Fitting a nanobody to a WGR domain-containing protein from Paenibacillus

The site on this Paenibacillus WGR domain-containing protein posed a problem of mixed chemistry. A loop rich in lysine and histidine lay beside helices bearing arginine, acidic side chains and exposed leucine, so a binder had to accommodate both signs of charge while covering nonpolar surface. All structures and outcomes described here were computed, with no experiment behind them.

The target sequence was: MMTIRHSIACDGSDVLVRETGLRSFEVSIQARINPLGKGNVLETFAGLEEAVAAAEHFCKLHAAAKEQGYHLEEGYFVKVDKPKHHVGRLLQERKSPDDLAALLLAQI

The starting nanobody was: QVQLQESGGGLVQAGGSLRLSCAASGSTVSSNYVTWYRQAPGKQREWVATMYKDGFADYASSVEGRFTLSRDNAKNTVYLQMNSLKPEDTAVYYCNLLENKTPYWGQGTQVTVSS

A model of the two together, with the target as the first chain:
């Protein structure tokens, strides 16, 4: 069913682009030390190039969120007592790492 | 310049419903994140819900399933439909709009849920 079309090493994890059907490309993250897992789906895209760009973009967003004390949980950037942020929506919006950092700093 | 006005608060019996409105001027609700927070007396401000630019909504676990965000772009307004209200939902509710890294706040609307 799924064909891996792209893979990116990202801070101890792999970000995968899988072709899951006609014009369906799933971006997911999988911990390298837990190869048994299916990973966590971040978002699905209709085009391969769009999905690959989103996978590469995710690594930058993840680094920016981590600098602000957020961690990834079930497709969200989360931090205690802060609003959670849906990663797939951030990728669809093509939010820059700097804009994400500003968003996270403005949160109370 | 950017101004937000909350409305729709009031006194309601437990199990009742209210719809809050956040009307914006000077900025567009569909181009920005709009977030609801609430603050009960003596407590820190608590996140309630966020509306994303594409209309997707996320909710705090304490309100998920009971509260629903919606948006009317023609009126430049975000709504928070609050159903099955509980006394612990009593708070001043604030909307926030984040435009170009700057947060804007309304003055809040009081919601009181009696048992």
């Amino acid at each position: 069913m799924m064909t891996i079309r792209h893979s990116i090493a990202c801070d101890g994890s792999d970000v995968l682009v899988r072709e899951t059907g006609l014009r369906s490309f799933e971006v997911s993250i999988q911990a390298r030390i837990n190869p048994l897992g299916k990973g966590n789906v971040l978002e699905t895209f209709a085009g391969l190039e769009e999905a690959v760009a989103a996978a590469e973009h995710f690594c930058k967003l993840h680094a920016a969120a981590k600098e602000q004390g957020y961690h990834l949980e079930e497709g969200y950037f989360v931090k205690v007592d802060k609003p959670k942020h849906h990663v797939g929506r951030l990728l669809q919006e093509r939010k820059s790492p700097d804009d994400l950092a500003a968003l996270l700093l403005a949160q109370i | 310049q950017v101004q937000l006005q909350e409305s729709g608060g009031g006194l309601v019996q437990a199990g009742g419903s209210l719809r809050l409105s956040c009307a914006a001027s000077g900025s567009t609700v569909s181009s920005n994140y709009v977030t609801w927070y609430r603050q009960a007396p003596g407590k820190q401000r608590e996140w309630v819900a966020t509306m994303y630019k594409d209309g997707f909504a996320d909710y705090a676990s304490s309100v998920e399933g009971r509260f629903t965000l919606s948006r009317d772009n023609a009126k430049n307004t975000v709504y928070l439909q609050m159903n099955s209200l509980k006394p612990e939902d009593t708070a001043v509710y604030y909307c926030n709009l984040l435009e170009n890294k700057t947060p804007y706040w309304g003055q809040g609307t009081q919601v009181t849920v009696s048992s």

Residues are numbered sequentially along each chain, without an antibody numbering scheme. Initially, CDR2 faced the target's Tyr76 and the stretch from Lys84 to Glu93, CDR1 also reached Glu93, and CDR3 rested against Ala102 and Leu103. The nanobody's framework covered target Pro83 and Ile108. A script chose the mutations, making each variant from the current lead.

The first round set Asp58Tyr against the starting design, and its predicted binding was far inferior. Asp58, in CDR2, had hydrogen-bonded to target Tyr76 and lain against Lys84. The variant could not be placed reliably, suggesting that a bulky, neutral ring was a poor substitute for a small acid beside that lysine.

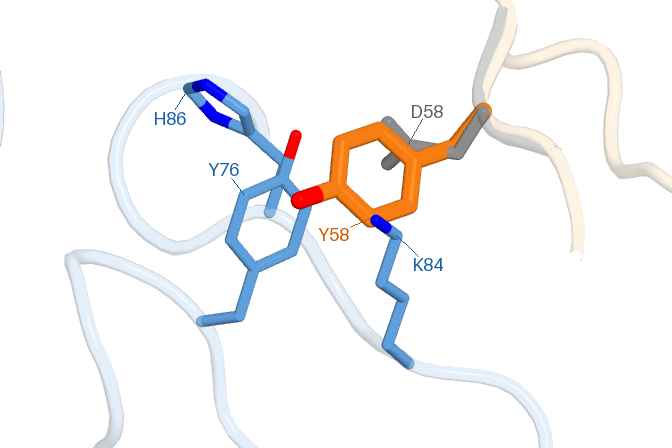
Asp58Tyr is laid onto the earlier pose near target Tyr76, Lys84 and His86, with the old side chain gray, the new one orange and target residues blue. The close-ups each come from a single predicted structure, whose polar contacts are dashed; the description keeps to bonds found in a majority of the models.

With Asp54Arg/Asp58Asn, the model suggested much lower affinity. Asp54, also in CDR2, had formed a salt bridge with target Arg89, so arginine would bring like charges together, while Asn58 removed the acid beside target Lys84. No credible pose emerged, and either mutation could have been responsible.

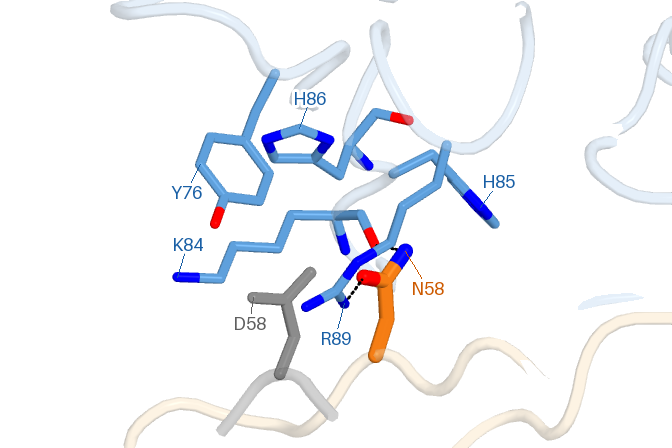
Asp58Asn is shown with target Tyr76, Lys84, His86 and Arg89.

Tyr59Phe/Lys101Arg was predicted to bind more strongly and became the current lead. CDR2 position 59 only grazed target Lys84 with either ring. In CDR3, Lys101 had rested on target Ala102; arginine kept that contact and added a salt bridge to Asp99. Its longer reach was the likelier source of the gain, although the mutations were not separated.

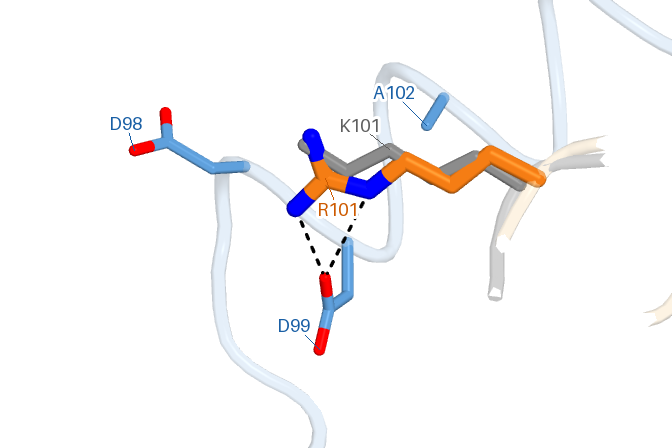
Lys101Arg is shown with target Asp98, Asp99 and Ala102.

The Tyr33Gln/Arg101Ile variant was expected to bind far worse. Tyr33, in CDR1, had hydrogen-bonded to target Glu93 and leaned on Lys95. Glutamine gave up the ring, and isoleucine could not replace the salt bridge from Arg101 to target Asp99. Without a dependable pose, the two costs could not be distinguished.

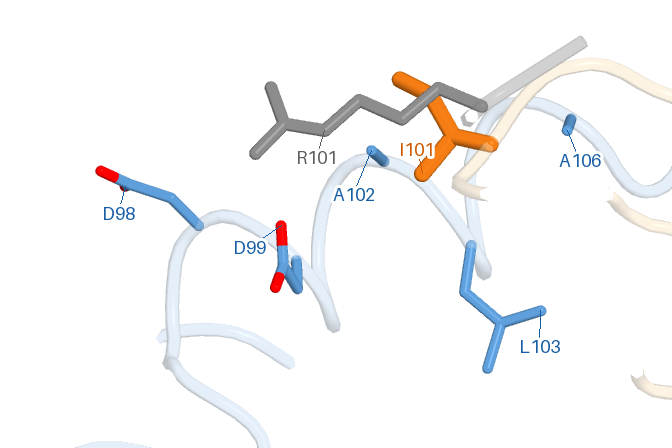
Arg101Ile is laid onto the earlier pose near target Asp99, Ala102 and Leu103.

Next, Thr50Glu/Asp58Asn was compared with the current lead, and its computed binding fell far short. Thr50, in CDR2, had only brushed target Pro83. Glutamate may have buried a charge there, while asparagine again neutralized position 58, but the pose was too uncertain to tell.

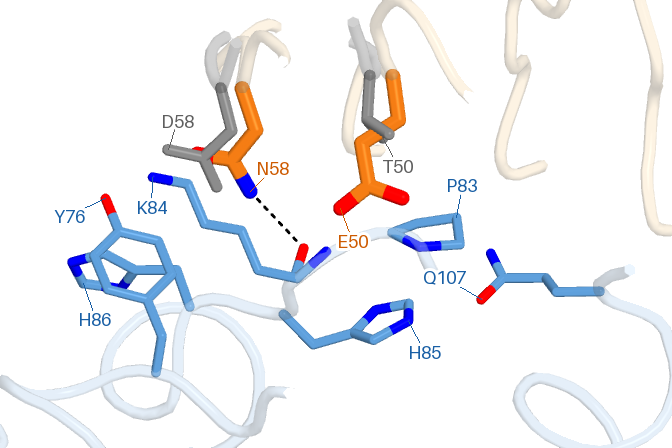
Thr50Glu/Asp58Asn is shown with target Tyr76, Pro83, Lys84 and His85.

For Asp54Arg/Phe59Leu, modelled affinity dropped sharply. The complex had no well-defined arrangement. Since Phe59 had scarcely met target Lys84, the charge reversal opposite Arg89 was the stronger suspect, though leucine might also have disturbed the nanobody itself.

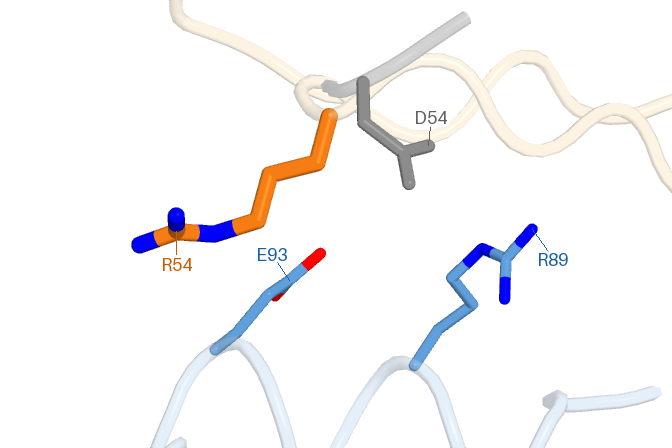
Asp54Arg is laid onto the earlier pose near target Arg89 and Glu93.

Asp58Glu was expected to bind much more weakly than the current lead. It preserved the charge and added just one methylene, yet no trustworthy pose was found. Charge alone was evidently insufficient: the hydrogen bond to target Tyr76 and the fit against Lys84 seemed to require aspartate's short reach.

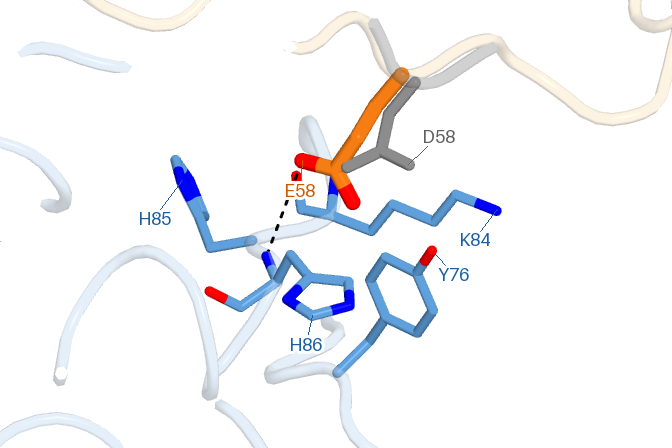
Asp58Glu is shown with target Tyr76, Lys84, His85 and His86.

The Pro103Tyr variant was predicted to bind worse. This CDR3 proline had made no lasting contact, whereas tyrosine hydrogen-bonded to target Gln107 and the backbone of Leu103, and lay against Ala106 and Gln107. Those added contacts did not explain the decline; perhaps proline's rigidity had helped shape the loop.

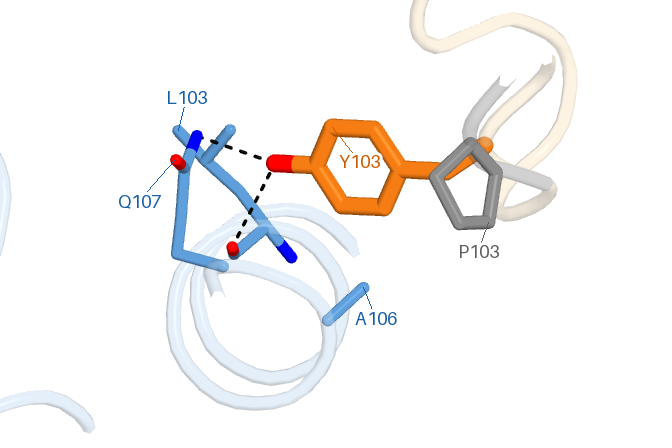
Pro103Tyr is shown with target Leu103, Ala106 and Gln107.

Against the current lead, Asp54Tyr/Arg101Lys proved far poorer in predicted binding. Both positions had made salt bridges, to target Arg89 and Asp99 respectively, and the variant had no reliable pose. Lysine at 101 had been compatible with the starting complex, which pointed toward the loss of the acid at 54.

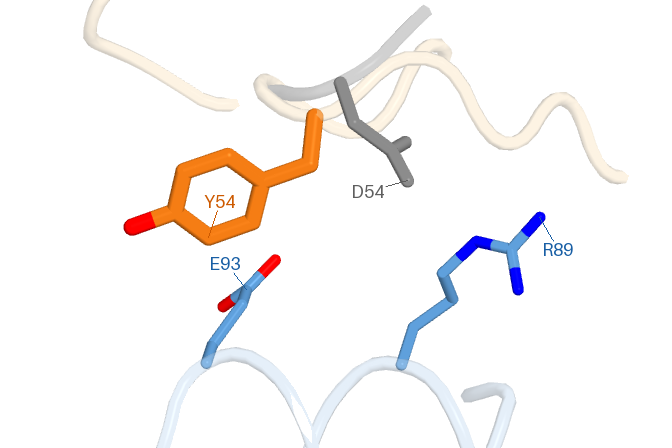
Asp54Tyr is laid onto the earlier pose near target Arg89 and Glu93.

The model indicated that Leu98Val raised affinity, and it was carried forward. In CDR3, leucine had touched target Leu103; valine touched both Leu103 and Ala106, and the nanobody's Lys53 gained a salt bridge to target Glu93. The shorter, branched side chain may have let the surfaces settle closer together.

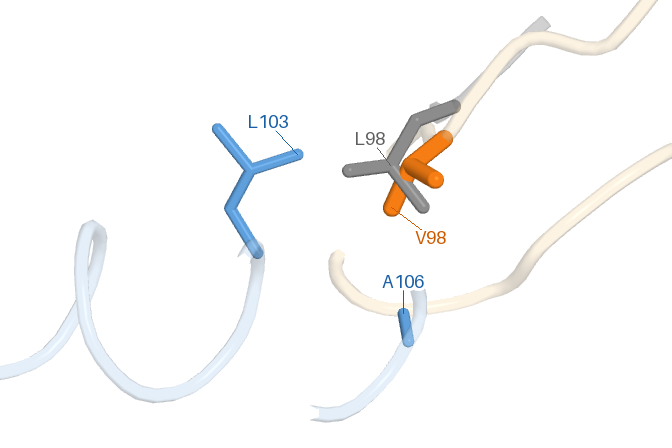
Leu98Val is shown with target Leu103 and Ala106.

Tyr52Ile gave a binder predicted to be weaker. Tyr52, in CDR2, had hydrogen-bonded to the target backbone at Lys84 and His86 and rested against His86 and Arg89. Isoleucine retained only the Arg89 contact, and the nanobody's Asp54 lost its packing on that arginine. New contacts from nanobody Tyr33 to target Lys95 and from Trp47 to target Lys82 apparently could not replace the ring and its hydroxyl.

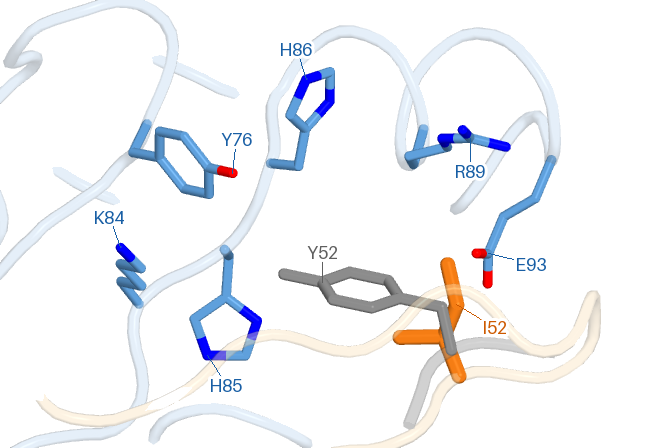
Tyr52Ile is shown with target Lys84, His86 and Arg89.

Tyr33His/Ala57Thr was expected to bind far better, and took over as the current lead. Histidine kept the hydrogen bond and packing with target Glu93 but let go of Leu103, while CDR2 position 57 had no persistent contact before or after. The nanobody also lost the Lys53 salt bridge and the packing of Asp54 on target Arg89 and of Val98 on target Ala106. The contacts therefore left the gain unexplained. A smaller ring might have suited Glu93, or threonine might have steadied CDR2.

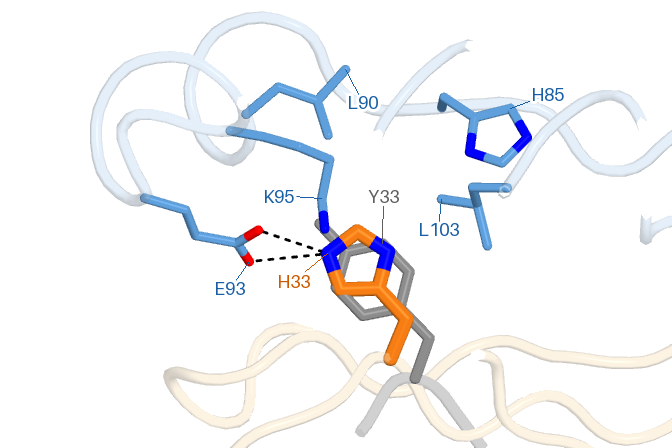
Tyr33His is shown with target Glu93, Lys95 and Leu103.

When Thr35Trp/Thr50Lys was set against this lead, its computed binding was greatly inferior. Thr35, in CDR1, had hardly reached target Gln107, and Thr50 had no stable contact. Tryptophan now pressed on target Pro83 and Leu103, and lysine hydrogen-bonded to His85, but the nanobody's His33 lost its packing on target Glu93. The added bulk may have wedged the interface out of register.

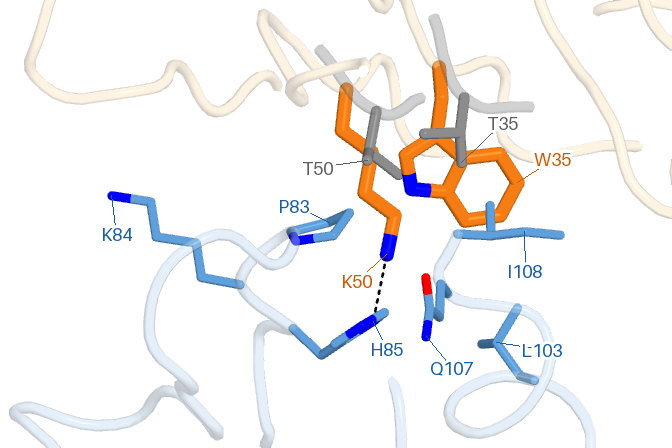
Thr35Trp/Thr50Lys is shown with target Pro83, His85, Leu103 and Gln107.

According to the model, Tyr52Leu/Pro103Thr left affinity far lower. Leucine could not reproduce the tyrosine's hydrogen bond to the backbone of target His86, and threonine replaced a proline that by then rested on target Ala106. No convincing pose remained. Both positions had suffered from single mutations, so both plausibly contributed.

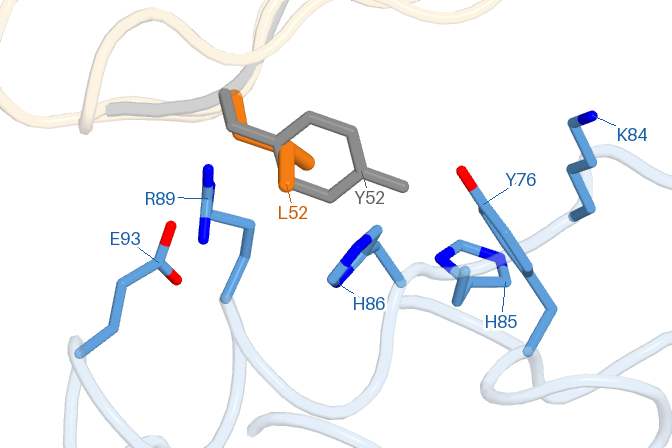
Tyr52Leu is laid onto the earlier pose near target Lys84, His86 and Arg89.

Asn100Gly/Thr102Lys was predicted to bind about as strongly as the current lead, which was retained. Neither CDR3 position engaged the target consistently before or after, although the nanobody's Val98 regained contact with target Ala106. Lying clear of the interface presumably made these positions tolerant.

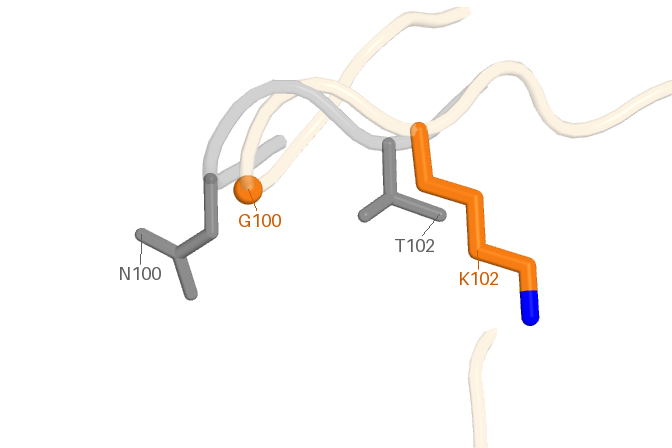
Asn100Gly/Thr102Lys is shown with no target residue close enough to be drawn.

The Tyr52Phe/Phe56Arg variant was computed to bind much worse. Both CDR2 rings had lain against target His86 and Arg89. Phenylalanine at 52 lacked the hydroxyl for the backbone hydrogen bond, and arginine at 56 would put positive charge beside target Arg89. Either could account for the absence of a reliable pose.

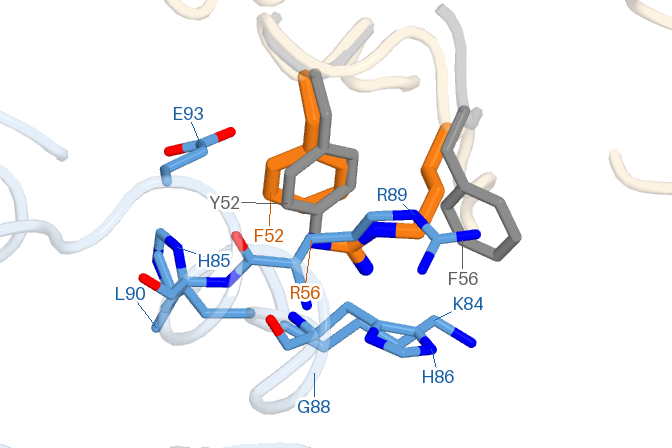
Tyr52Phe/Phe56Arg is laid onto the earlier pose near target His86 and Arg89.

Compared with the current lead, Phe56Tyr/Arg101Ser had far weaker predicted binding. Tyr56 preserved the contacts with target His86 and Arg89. Serine, however, lost arginine's salt bridge to target Asp99 and its packing on Asp98, and only skimmed Ala102. That made position 101 the likelier cause, though a penalty from the new hydroxyl at 56 could not be excluded.

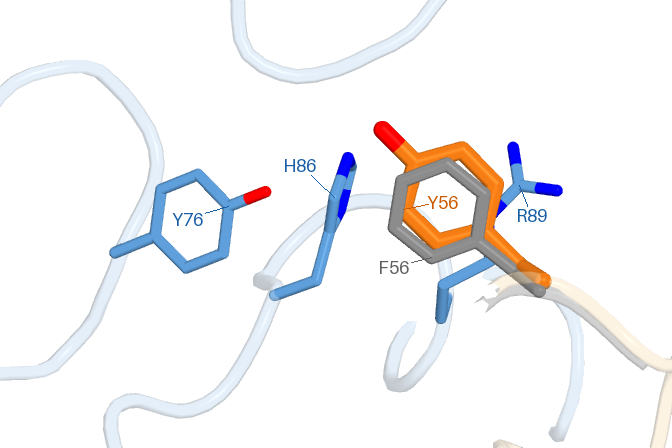
Phe56Tyr is shown with target Tyr76, His86 and Arg89.

The best design overall carried Tyr33His/Ala57Thr/Tyr59Phe/Leu98Val/Lys101Arg. It had a confidently modelled interface and was predicted to bind far better than the starting nanobody.

Its sequence was: QVQLQESGGGLVQAGGSLRLSCAASGSTVSSNHVTWYRQAPGKQREWVATMYKDGFTDFASSVEGRFTLSRDNAKNTVYLQMNSLKPEDTAVYYCNLVENRTPYWGQGTQVTVSS

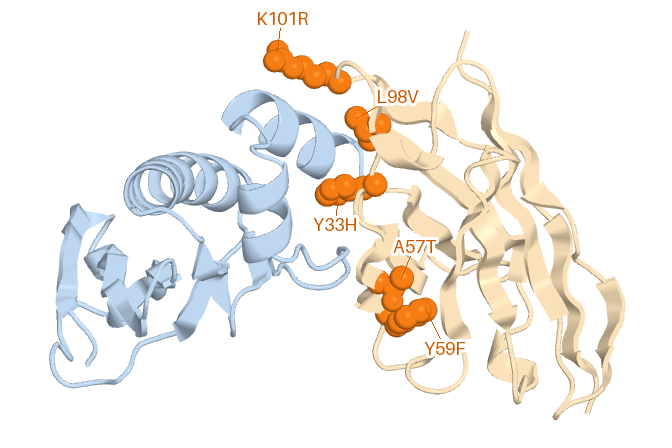
The whole final complex is shown with the target pale blue, the binder pale orange and side chains that differ from the start as orange spheres.

Taken together, the predictions favored a CDR2 that complemented the target's basic patch: aspartate at 58 for Tyr76 and Lys84, an acid at 54 for Arg89, and tyrosine at 52 with an aromatic partner at 56 for His86 and Arg89. On the helices they favored histidine at nanobody position 33 against target Glu93, a compact valine at 98 against target Leu103, and arginine at 101 reaching target Asp99, with proline kept at nanobody position 103. The preferences at 33, 54, 56 and 101 were inferred from paired mutations, and Thr57 and Phe59 may have shared in the gains. Framework Tyr37 and Trp47, never varied, covered target Pro83, Lys84 and Ile108.

The predictions argued against positive charge facing target Arg89, a longer side chain at nanobody position 58, aliphatic residues at 52, and large residues placed together at 35 and 50. Extra contacts alone did not earn better predicted binding; this surface seemed to favor side chains of the appropriate length and charge.